Computational refinement of a three-helix minibinder against the kinase RsbW

The surface covered by the binder is a largely helical face of the target, with greasy side chains at its centre and charged residues around them. A glycine-containing loop borders one side. The target is RsbW, a serine-protein kinase from Roseovarius; proteins of this family are known as anti-sigma factors. The structures are computed, and with no laboratory measurement behind them, each effect is judged by how a structure prediction model rates the interface. Whether any design really binds is unknown.

Target sequence: MSGHNRTAVSKQPPKTRRIDGIATDLGTREFLCTIAEWLRREDVLNSTVATVELVLAEATNNIIEHAYTGNAGPGVFWAELSLLESDLEVALCDLGRAFPEGLLPSGDLPDLDVALEQLPEGGFGWFLIYSQTKSVHYTRETGQNTLLLSFELGTDQK

Starting design, the first baseline: DEDEIRSEFVRAFKALVEAVVEYRANGGDDRDEEELEKLIKGLKAMIKLLEEEEDDDDDEDEKIKRFFKQMKKSLKFLIKFLER

The two are predicted to dock like this:
Amino acid sequence: MSGHNRTAVSKQPPKTRRIDGIATDLGTREFLCTIAEWLRREDVLNSTVATVELVLAEATNNIIEHAYTGNAGPGVFWAELSLLESDLEVALCDLGRAFPEGLLPSGDLPDLDVALEQLPEGGFGWFLIYSQTKSVHYTRETGQNTLLLSFELGTDQK
Amino acid sequence: DEDEIRSEFVRAFKALVEAVVEYRANGGDDRDEEELEKLIKGLKAMIKLLEEEEDDDDDEDEKIKRFFKQMKKSLKFLIKFLER
Repeated sequence: MSGHNRTAVSKQPPKTRRIDGIATDLGTREFLCTIAEWLRREDVLNSTVATVELVLAEATNNIIEHAYTGNAGPGVFWAELSLLESDLEVALCDLGRAFPEGLLPSGDLPDLDVALEQLPEGGFGWFLIYSQTKSVHYTRETGQNTLLLSFELGTDQK
Repeated sequence: DEDEIRSEFVRAFKALVEAVVEYRANGGDDRDEEELEKLIKGLKAMIKLLEEEEDDDDDEDEKIKRFFKQMKKSLKFLIKFLER
């Protein structure tokens, strides 16, 4: 066997895209539309695109309501999307104020009983996000919020 | 049993979310208005069922109340999502 299989097998790099948004109702709709269009061009299943749209709609609504409340003008946010072999990974980022501890869990998907105990009254709609993602992680570093979401890329209908 | 009740509601919630996703995935720009109305009606019926279950709970368990409240919030968000 020549070295062909070790070096000559050409794999495309992971397909990545950055999409920017403005923290307004119109800005988030355009942002979500752009993401959905990109995912469809990459042949992501329509059901997966709809799931991503739904989860990101909830997540961006939380950025509008929490990260930038009280600011003089609309804030900015962006997504860095990576299509991997079996997953879509989305880093949803903003420069607003940090989310309160316990508003969004970090780490592995929670036991619903534990997450229920930790929810503040009137908390953000994490239930939907958790039920529709493979994983959710929140980090805050250097003035930036990052919500890391992982979605399973389906090959067949569930 | 509180765990069984939560499991039933989670299963129903997941079924409704799947129906919303399928409607959105299949509708594209040509969405069926009759199907949309039925889906919204189902979501509202689920919200009402959650409210009725809260009223029947003699045990003022704050954990189960927060669970119902968060599920209702998610169902209301689904209605807004469909109406966009």

The binder is a minibinder of 84 residues. In the starting model, its first and third helices make the contacts. Phe13, Val17 and Val21 of helix 1 line up along the target's Phe127, Leu128, Gln132 and Ser47, while Arg24 forms a salt bridge with target Glu53. From helix 3, Phe67, Met71, Phe77, Leu78 and Phe81 cover target residues including Leu54, Ala57, Leu116 and Phe127. Each design below is compared with the baseline of the moment, which changes only when a design is ranked above it.

1. The first design carries two replacements in helix 3, lysine 69 to glutamate and methionine 71 to arginine. The modelled interaction gets much weaker, and the baseline stays. Residue 69 has no steady target contact before or after. Met71 rests against target Phe127, whereas Arg71 only grazes Phe127 and Leu116. A likely reason is that a long charged side chain suits this greasy spot poorly, though the two replacements are not separated.

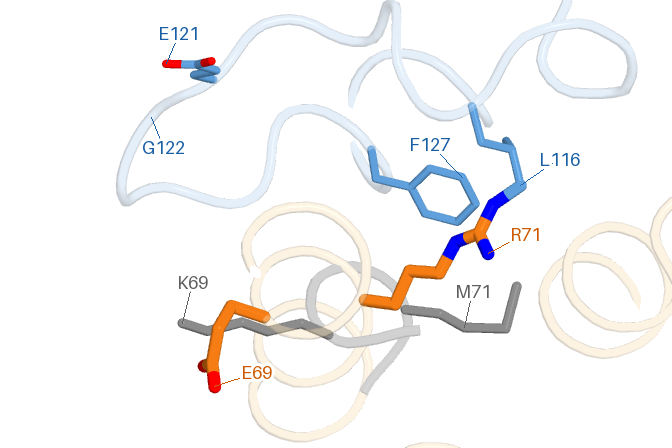
Methionine 71 to arginine and lysine 69 to glutamate, with the old side chains in gray, the new ones in orange and target residues Leu116, Glu121, Gly122 and Phe127 in blue. Throughout, dashed lines are the polar contacts of just the one model drawn; only those that persist from model to model count as bonds in the text.

2. Here methionine 71 is replaced by glycine. The change is predicted to be helpful, and this design becomes the baseline. The methionine's contact with target Phe127 disappears, leaving a faint touch on Phe124. Elsewhere, binder Phe9 now meets Phe124 and Val21 reaches Thr51. Removing bulk may let neighbouring residues settle closer, an inference that fits these gains.

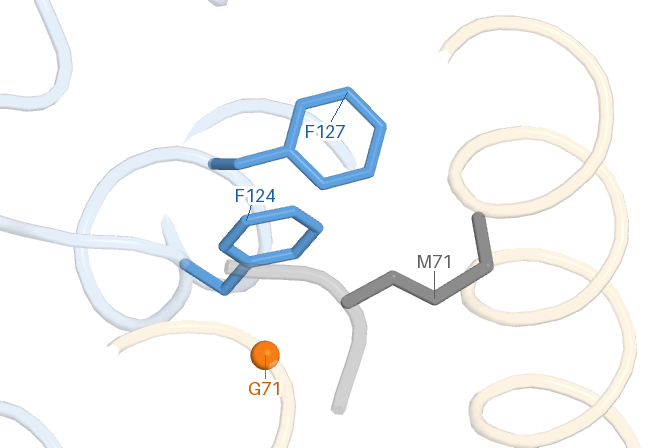
Methionine 71 to glycine, beside target residues Phe124 and Phe127.

3. Three replacements come together: valine 17 to isoleucine, arginine 66 to aspartate and phenylalanine 81 to tryptophan. As a set they are predicted to be strongly harmful and are not kept. Ile17 keeps Gln132 but loses Leu128. Asp66 gains a hydrogen bond to the backbone of target Gly122. Trp81 still lies against Glu53 and Leu54 but no longer meets Ala57. The larger ring may fit less well there, though the contacts cannot apportion the blame.

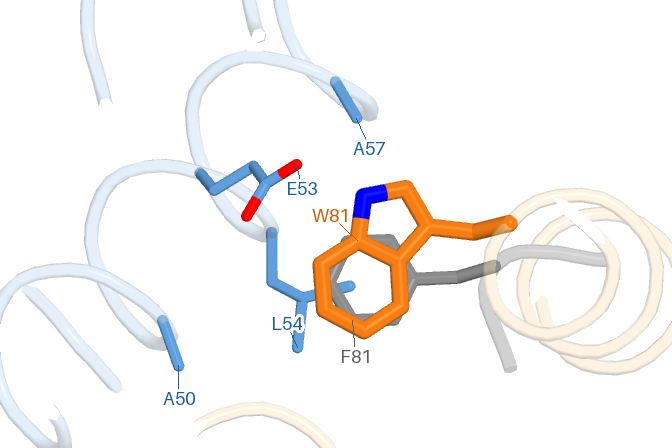
Phenylalanine 81 to tryptophan, with target residues Ala50, Glu53, Leu54 and Ala57.

4. Phenylalanine 9 to leucine, in helix 1, is paired with arginine 66 to methionine, in helix 3. The modelled interaction becomes far weaker, so the baseline is unchanged. Phe9 sits against target Phe124, which Leu9 merely brushes; Met66 finds only a slight contact with Gly122. The loss of an aromatic partner for Phe124 is a plausible cause, but the pair was not split.

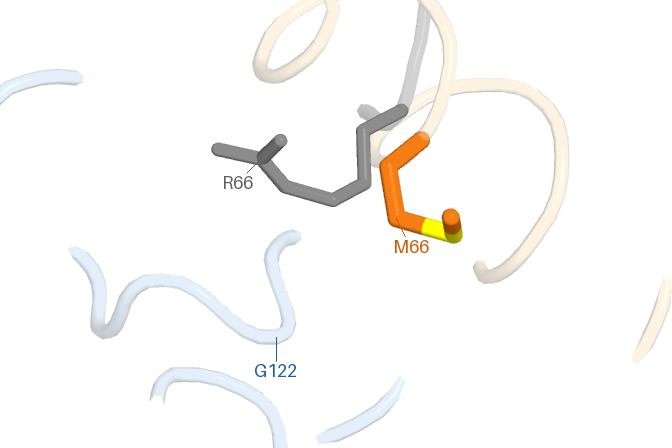
Arginine 66 to methionine near target Gly122, with the old binder laid onto the new pose.

5. This design has two helix 1 replacements, serine 7 to arginine and lysine 14 to leucine. Together they are predicted to be helpful, and both are carried forward. Ser7 makes no steady contact, while Arg7 forms a salt bridge with target Asp113. Lys14 hardly meets Phe127; Leu14 lies firmly against it. Binder Glu18 also gains a hydrogen bond to Gln132. Opposite charges at one site and greasy contact at the other both make chemical sense, but their shares are unknown.

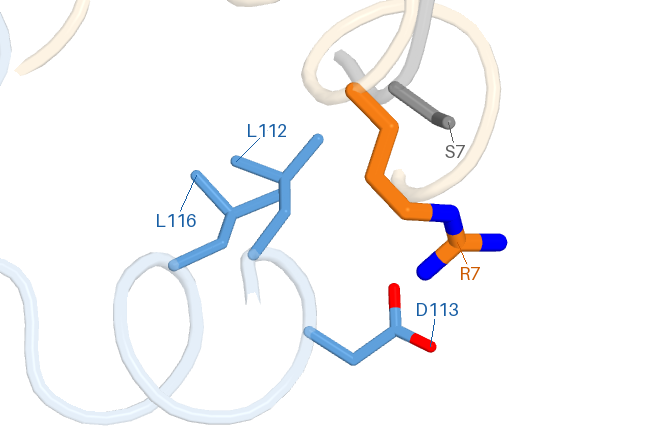
Serine 7 to arginine, with target residues Leu112, Asp113 and Leu116.

6. Glutamate 18 becomes lysine, phenylalanine 81 becomes valine and arginine 84 becomes methionine. The combination is predicted to be harmful, and the baseline holds. Lys18 loses the hydrogen bond to target Gln132. Val81 only skims Leu54 and Ala57, where Phe81 also covers Glu53. Met84 does settle against Arg29, a residue whose like charge lay close to Arg84. One reading is that valine is too small to replace the phenylalanine's coverage.

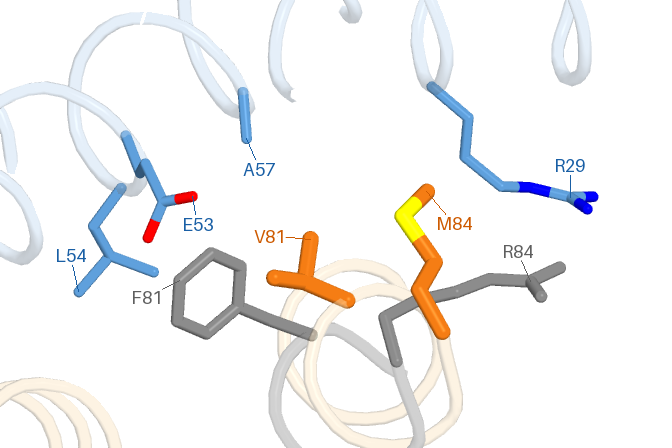
Phenylalanine 81 to valine and arginine 84 to methionine, with target residues Arg29, Glu53, Leu54 and Ala57.

7. Arginine 11 is replaced by glycine and phenylalanine 81 by methionine. This pair is predicted to be very harmful and is dropped. Arg11 had only a light touch on target Leu112, which Gly11 gives up. Met81 keeps Leu54 and Ala57 but leaves Glu53. The listed losses are modest for so large a drop, and the contacts do not fully explain it.

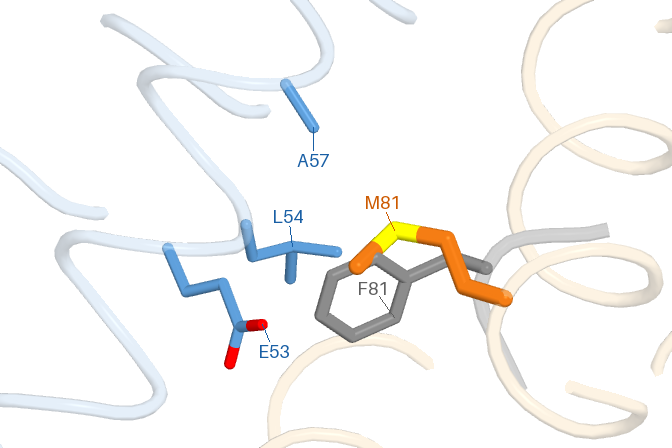
Phenylalanine 81 to methionine, with target residues Glu53, Leu54 and Ala57.

8. Leucine 14 to glutamine is combined with phenylalanine 67 to leucine. The modelled interaction weakens, and neither replacement is retained. Gln14 still lies against target Phe127, but it puts a polar group in a greasy setting. Leu67 keeps Phe124 while losing Leu116 and Leu119, as might be expected of a smaller side chain. Glu18 also loses its hydrogen bond to Gln132.

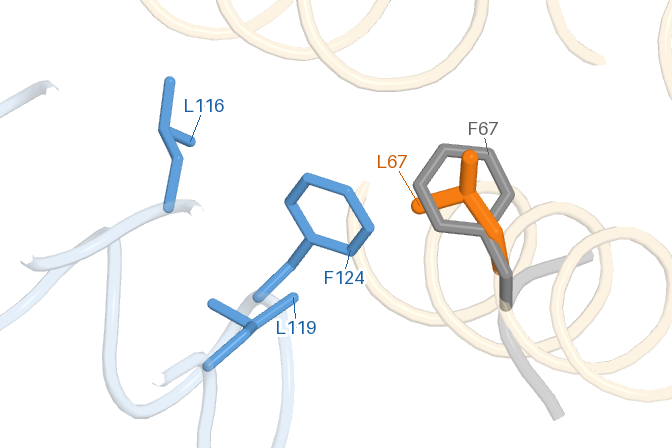
Phenylalanine 67 to leucine, with target residues Leu116, Leu119 and Phe124.

9. A single replacement, phenylalanine 81 to proline, is tested in helix 3. It is predicted to be severely harmful, leaving the baseline as it was. Phe81 covers target Glu53, Leu54 and Ala57; for Pro81 the model gives no reliable placement, so its contacts cannot be read. Proline commonly disrupts helices, which is a probable cause.

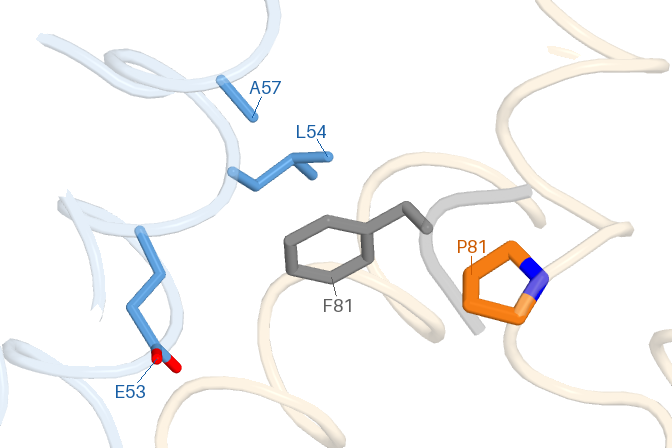
Phenylalanine 81 to proline, laid onto the earlier design's pose, with target residues Glu53, Leu54 and Ala57.

10. Phenylalanine 67 to tyrosine stands alone in this design. Although it adds just one hydroxyl group, it makes the modelled interaction much weaker, and phenylalanine stays. Tyr67 still meets target Leu119 and Phe124 but loses Leu116. The added polarity may be unwelcome among these greasy residues.

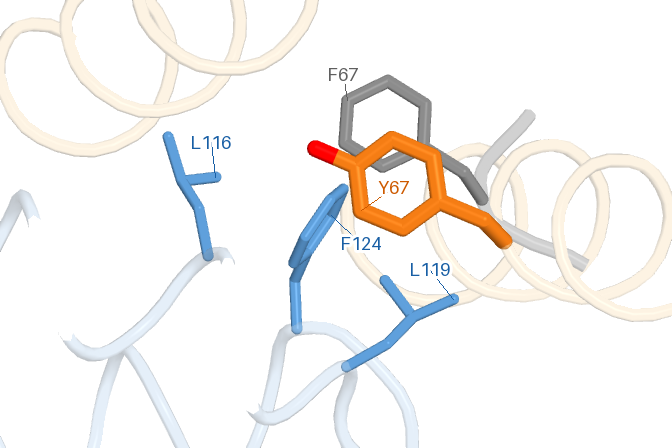
Phenylalanine 67 to tyrosine, with target residues Leu116, Leu119 and Phe124.

11. Arginine 6 to serine, arginine 24 to phenylalanine and phenylalanine 67 to glycine are made together. They are predicted to be very harmful, and none is adopted. In the baseline, Arg24 rests on target Ala50 and forms a salt bridge with Glu53, while Phe67 covers Leu116, Leu119 and Phe124. The new interface is not placed with confidence, so individual effects cannot be assigned.

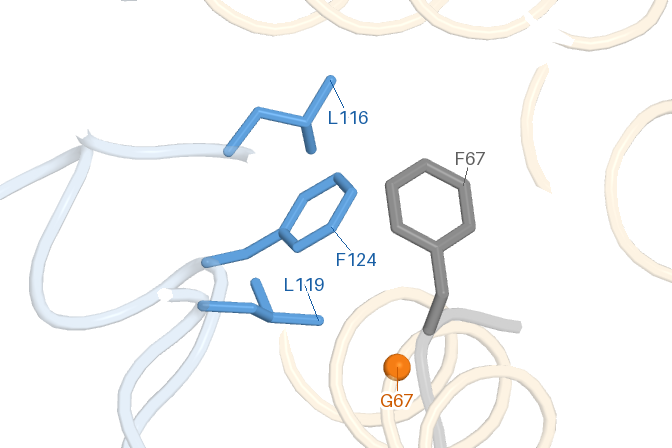
Phenylalanine 67 to glycine, laid onto the earlier design's pose, with target residues Leu116, Leu119 and Phe124.

12. Valine 21 becomes isoleucine, glycine 28 becomes proline and phenylalanine 77 becomes tyrosine. The trio is predicted to be helpful and forms the next baseline. Ile21 reaches target Ser47, Thr51, Leu54 and Gln132, whereas Val21 met Ala50 and Thr51. Pro28, in a loop, has no steady contact; Tyr77 keeps Leu54 and Ala57. The pose shifts, bringing helix 2 residue Leu50 onto Phe124, but Arg24 loses its salt bridge with Glu53. Isoleucine's extra greasy bulk may contribute.

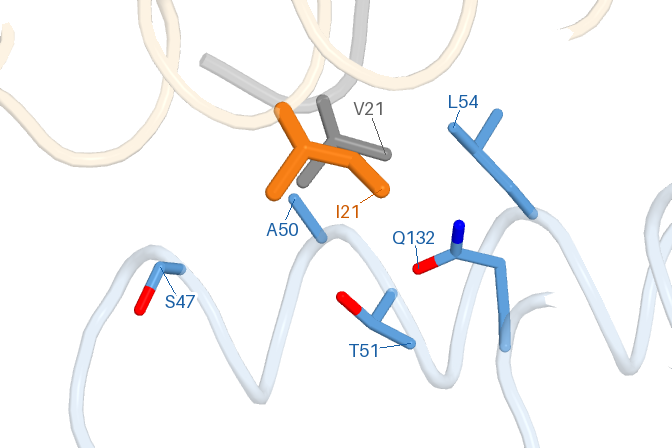
Valine 21 to isoleucine, with target residues Ser47, Ala50, Thr51, Leu54 and Gln132.

13. Isoleucine 21 is now replaced by threonine, alone. The change is predicted to be strongly harmful, and isoleucine remains. Thr21 only lightly touches target Ala50, Thr51 and Leu54. The pose shifts again, and Arg24 recovers its salt bridge with Glu53, evidently without making up the difference. Threonine's smaller, more polar side chain probably fills this site less well.

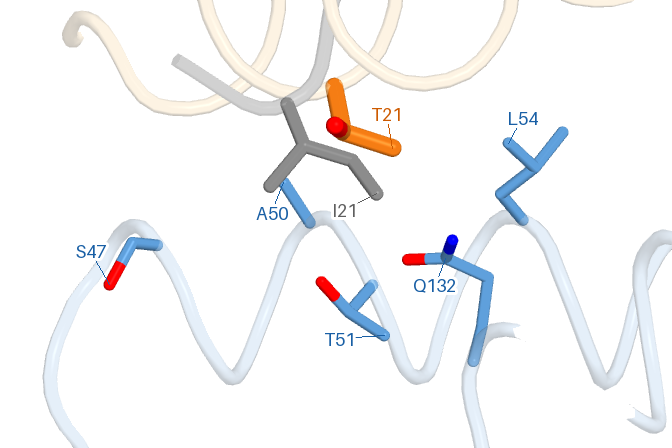
Isoleucine 21 to threonine, with target residues Ser47, Ala50, Thr51, Leu54 and Gln132.

14. In helix 1, leucine 14 to valine accompanies arginine 24 to tyrosine. The modelled interaction is far weaker, so the baseline persists. Leu14 lies against target Leu112, Phe127 and Ser131; Val14 just grazes the last two. Tyr24 gains Ala50 and removes the like-charge closeness of Arg24 to target Arg40. Hydrogen bonds from Glu18, Gln70 and Lys73 are lost. Valine's shorter reach is a reasonable but unisolated explanation.

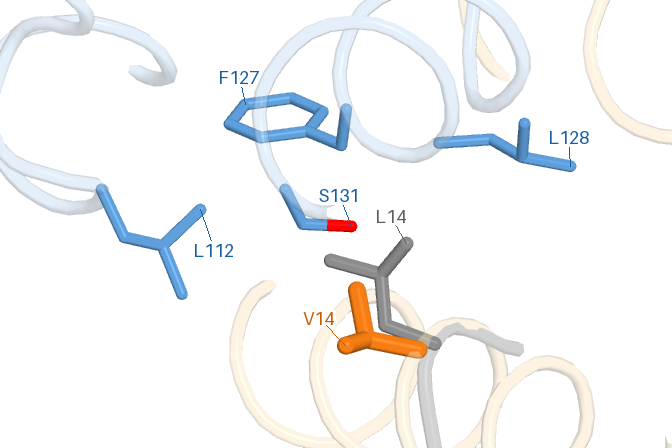
Leucine 14 to valine, with target residues Leu112, Phe127, Leu128 and Ser131.

15. Lysine 63 to asparagine and phenylalanine 67 to glycine both alter helix 3. The pair is predicted to be harmful and goes no further. Asn63 forms a hydrogen bond with target Glu121, which Lys63 had rested against. Gly67 gives up Phe124 for faint touches on Gly122 and Gly123, and Arg66 loses its salt bridge with Glu121. Losing the aromatic side chain likely matters.

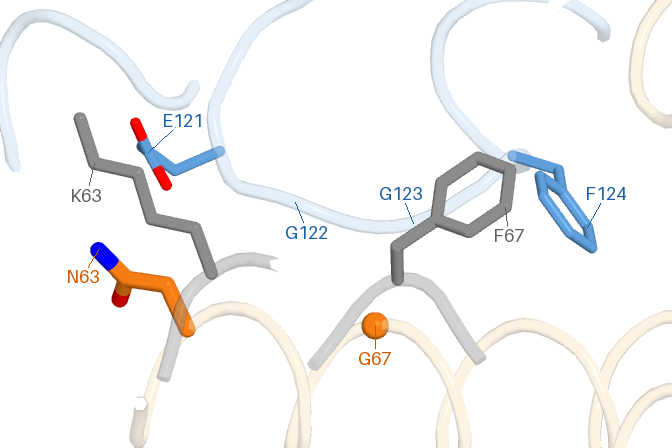
Phenylalanine 67 to glycine and lysine 63 to asparagine, with target residues Glu121, Gly122, Gly123 and Phe124.

16. Three replacements follow: arginine 6 to lysine, glutamine 70 to aspartate and glycine 71 to leucine. Their combined effect is predicted to be very harmful, and the baseline is kept. Lys6 loses target Leu119, and Asp70 trades a hydrogen bond with Glu65 for contact with Phe124. Leu71 also meets Phe124, but the pose shifts and Leu50 leaves that residue. Added bulk at position 71 may crowd the interface.

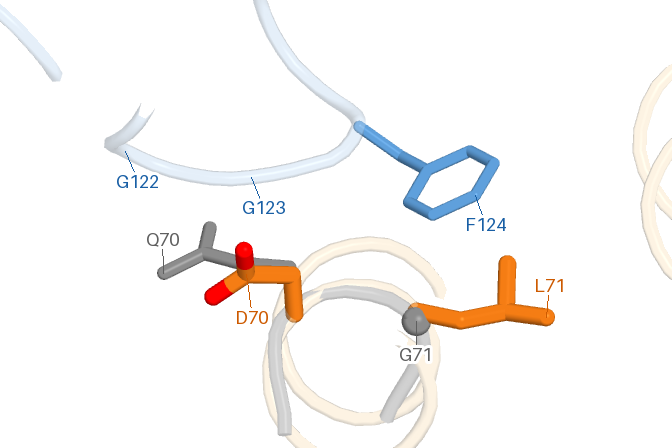
Glutamine 70 to aspartate and glycine 71 to leucine, with the old binder laid onto the new pose and target residues Gly122, Gly123 and Phe124.

17. Leucine 14 to valine returns, now with arginine 84 to valine. The modelled interaction again gets much weaker, and both originals stay. Val14 keeps target Phe127 but loses Leu112 and Ser131. Val84 cannot maintain Arg84's salt bridge with Glu53, having no charge, and it only skims Arg29. Either loss could contribute.

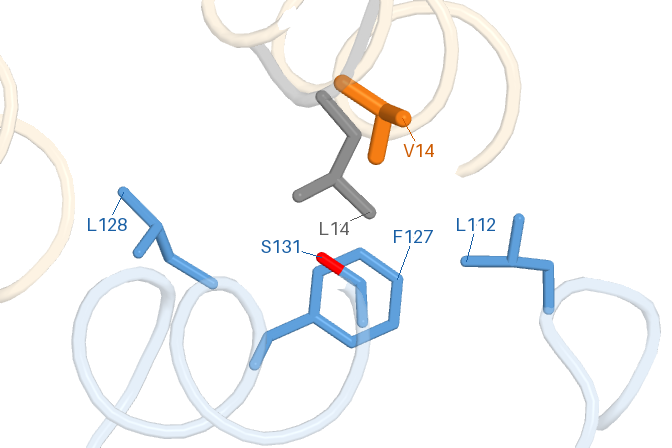
Leucine 14 to valine, with target residues Leu112, Phe127, Leu128 and Ser131.

18. Phenylalanine 13 to tyrosine is joined by glycine 71 to leucine. Together they are predicted to be strongly harmful, and the baseline is not replaced. Tyr13 retains target Phe124 and Leu128, and Leu71 gains Phe124, yet the pose shifts and binder Asp3 and Arg6 lose Leu119. Bulk at position 71 is again a possible cause, but the direct contacts alone do not explain the result.

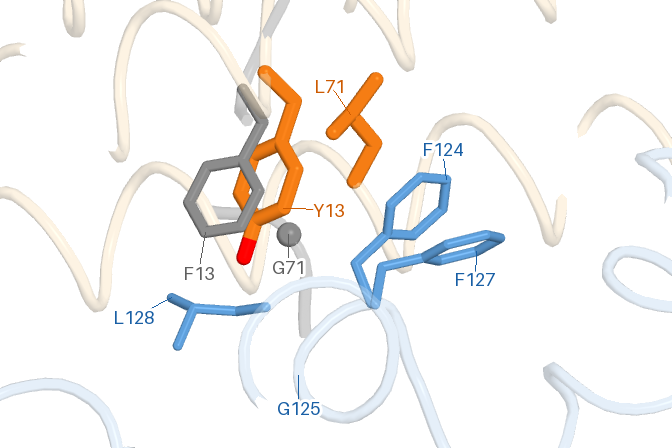
Phenylalanine 13 to tyrosine and glycine 71 to leucine, with target residues Phe124, Gly125, Phe127 and Leu128.

The best design overall is therefore the one from paragraph 12. It combines arginine 7, leucine 14, isoleucine 21, proline 28, glycine 71 and tyrosine 77, and its modelled interaction is far stronger than that of the starting design.

Final design: DEDEIRREFVRAFLALVEAVIEYRANGPDDRDEEELEKLIKGLKAMIKLLEEEEDDDDDEDEKIKRFFKQGKKSLKYLIKFLER

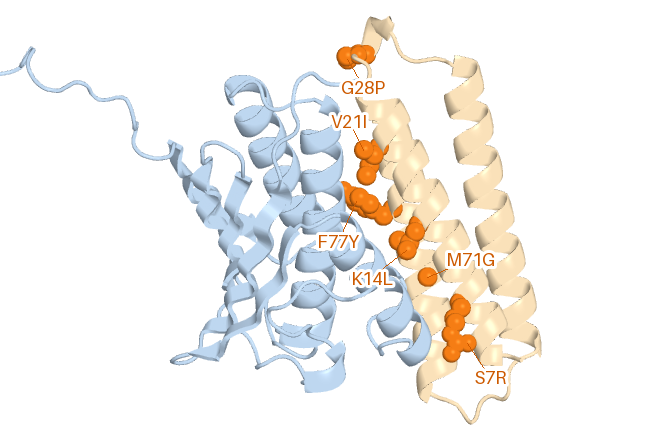
The whole final complex, with the target in pale blue, the binder in pale orange and the side chains that differ from the starting design as orange spheres.

What this target wants from a binder, as far as the predictions show, is a greasy, well-fitted core with charged residues around it. In helix 1, they favor leucine at 14, facing Leu112 and Phe127, and isoleucine at 21, facing Thr51 and Leu54; only the loss from threonine at 21 was isolated. In helix 3, they favor phenylalanine at 67 against Phe124. Even tyrosine, tested alone, is predicted to be much worse there. Phenylalanine at 81 is also preferred, over tryptophan, valine, methionine and proline, though only proline was tried by itself. Position 71 favors glycine over methionine, and the designs with arginine or leucine there fare badly, always alongside other changes. At the rim, Arg7 near Asp113 and Arg84 near Glu53 are sensible charge partners, but neither was isolated. The predictions advise against polar or undersized side chains in the core, bulk at 71 and proline within helix 3. They also caution that a new contact, even a hydrogen bond, does not ensure a better design.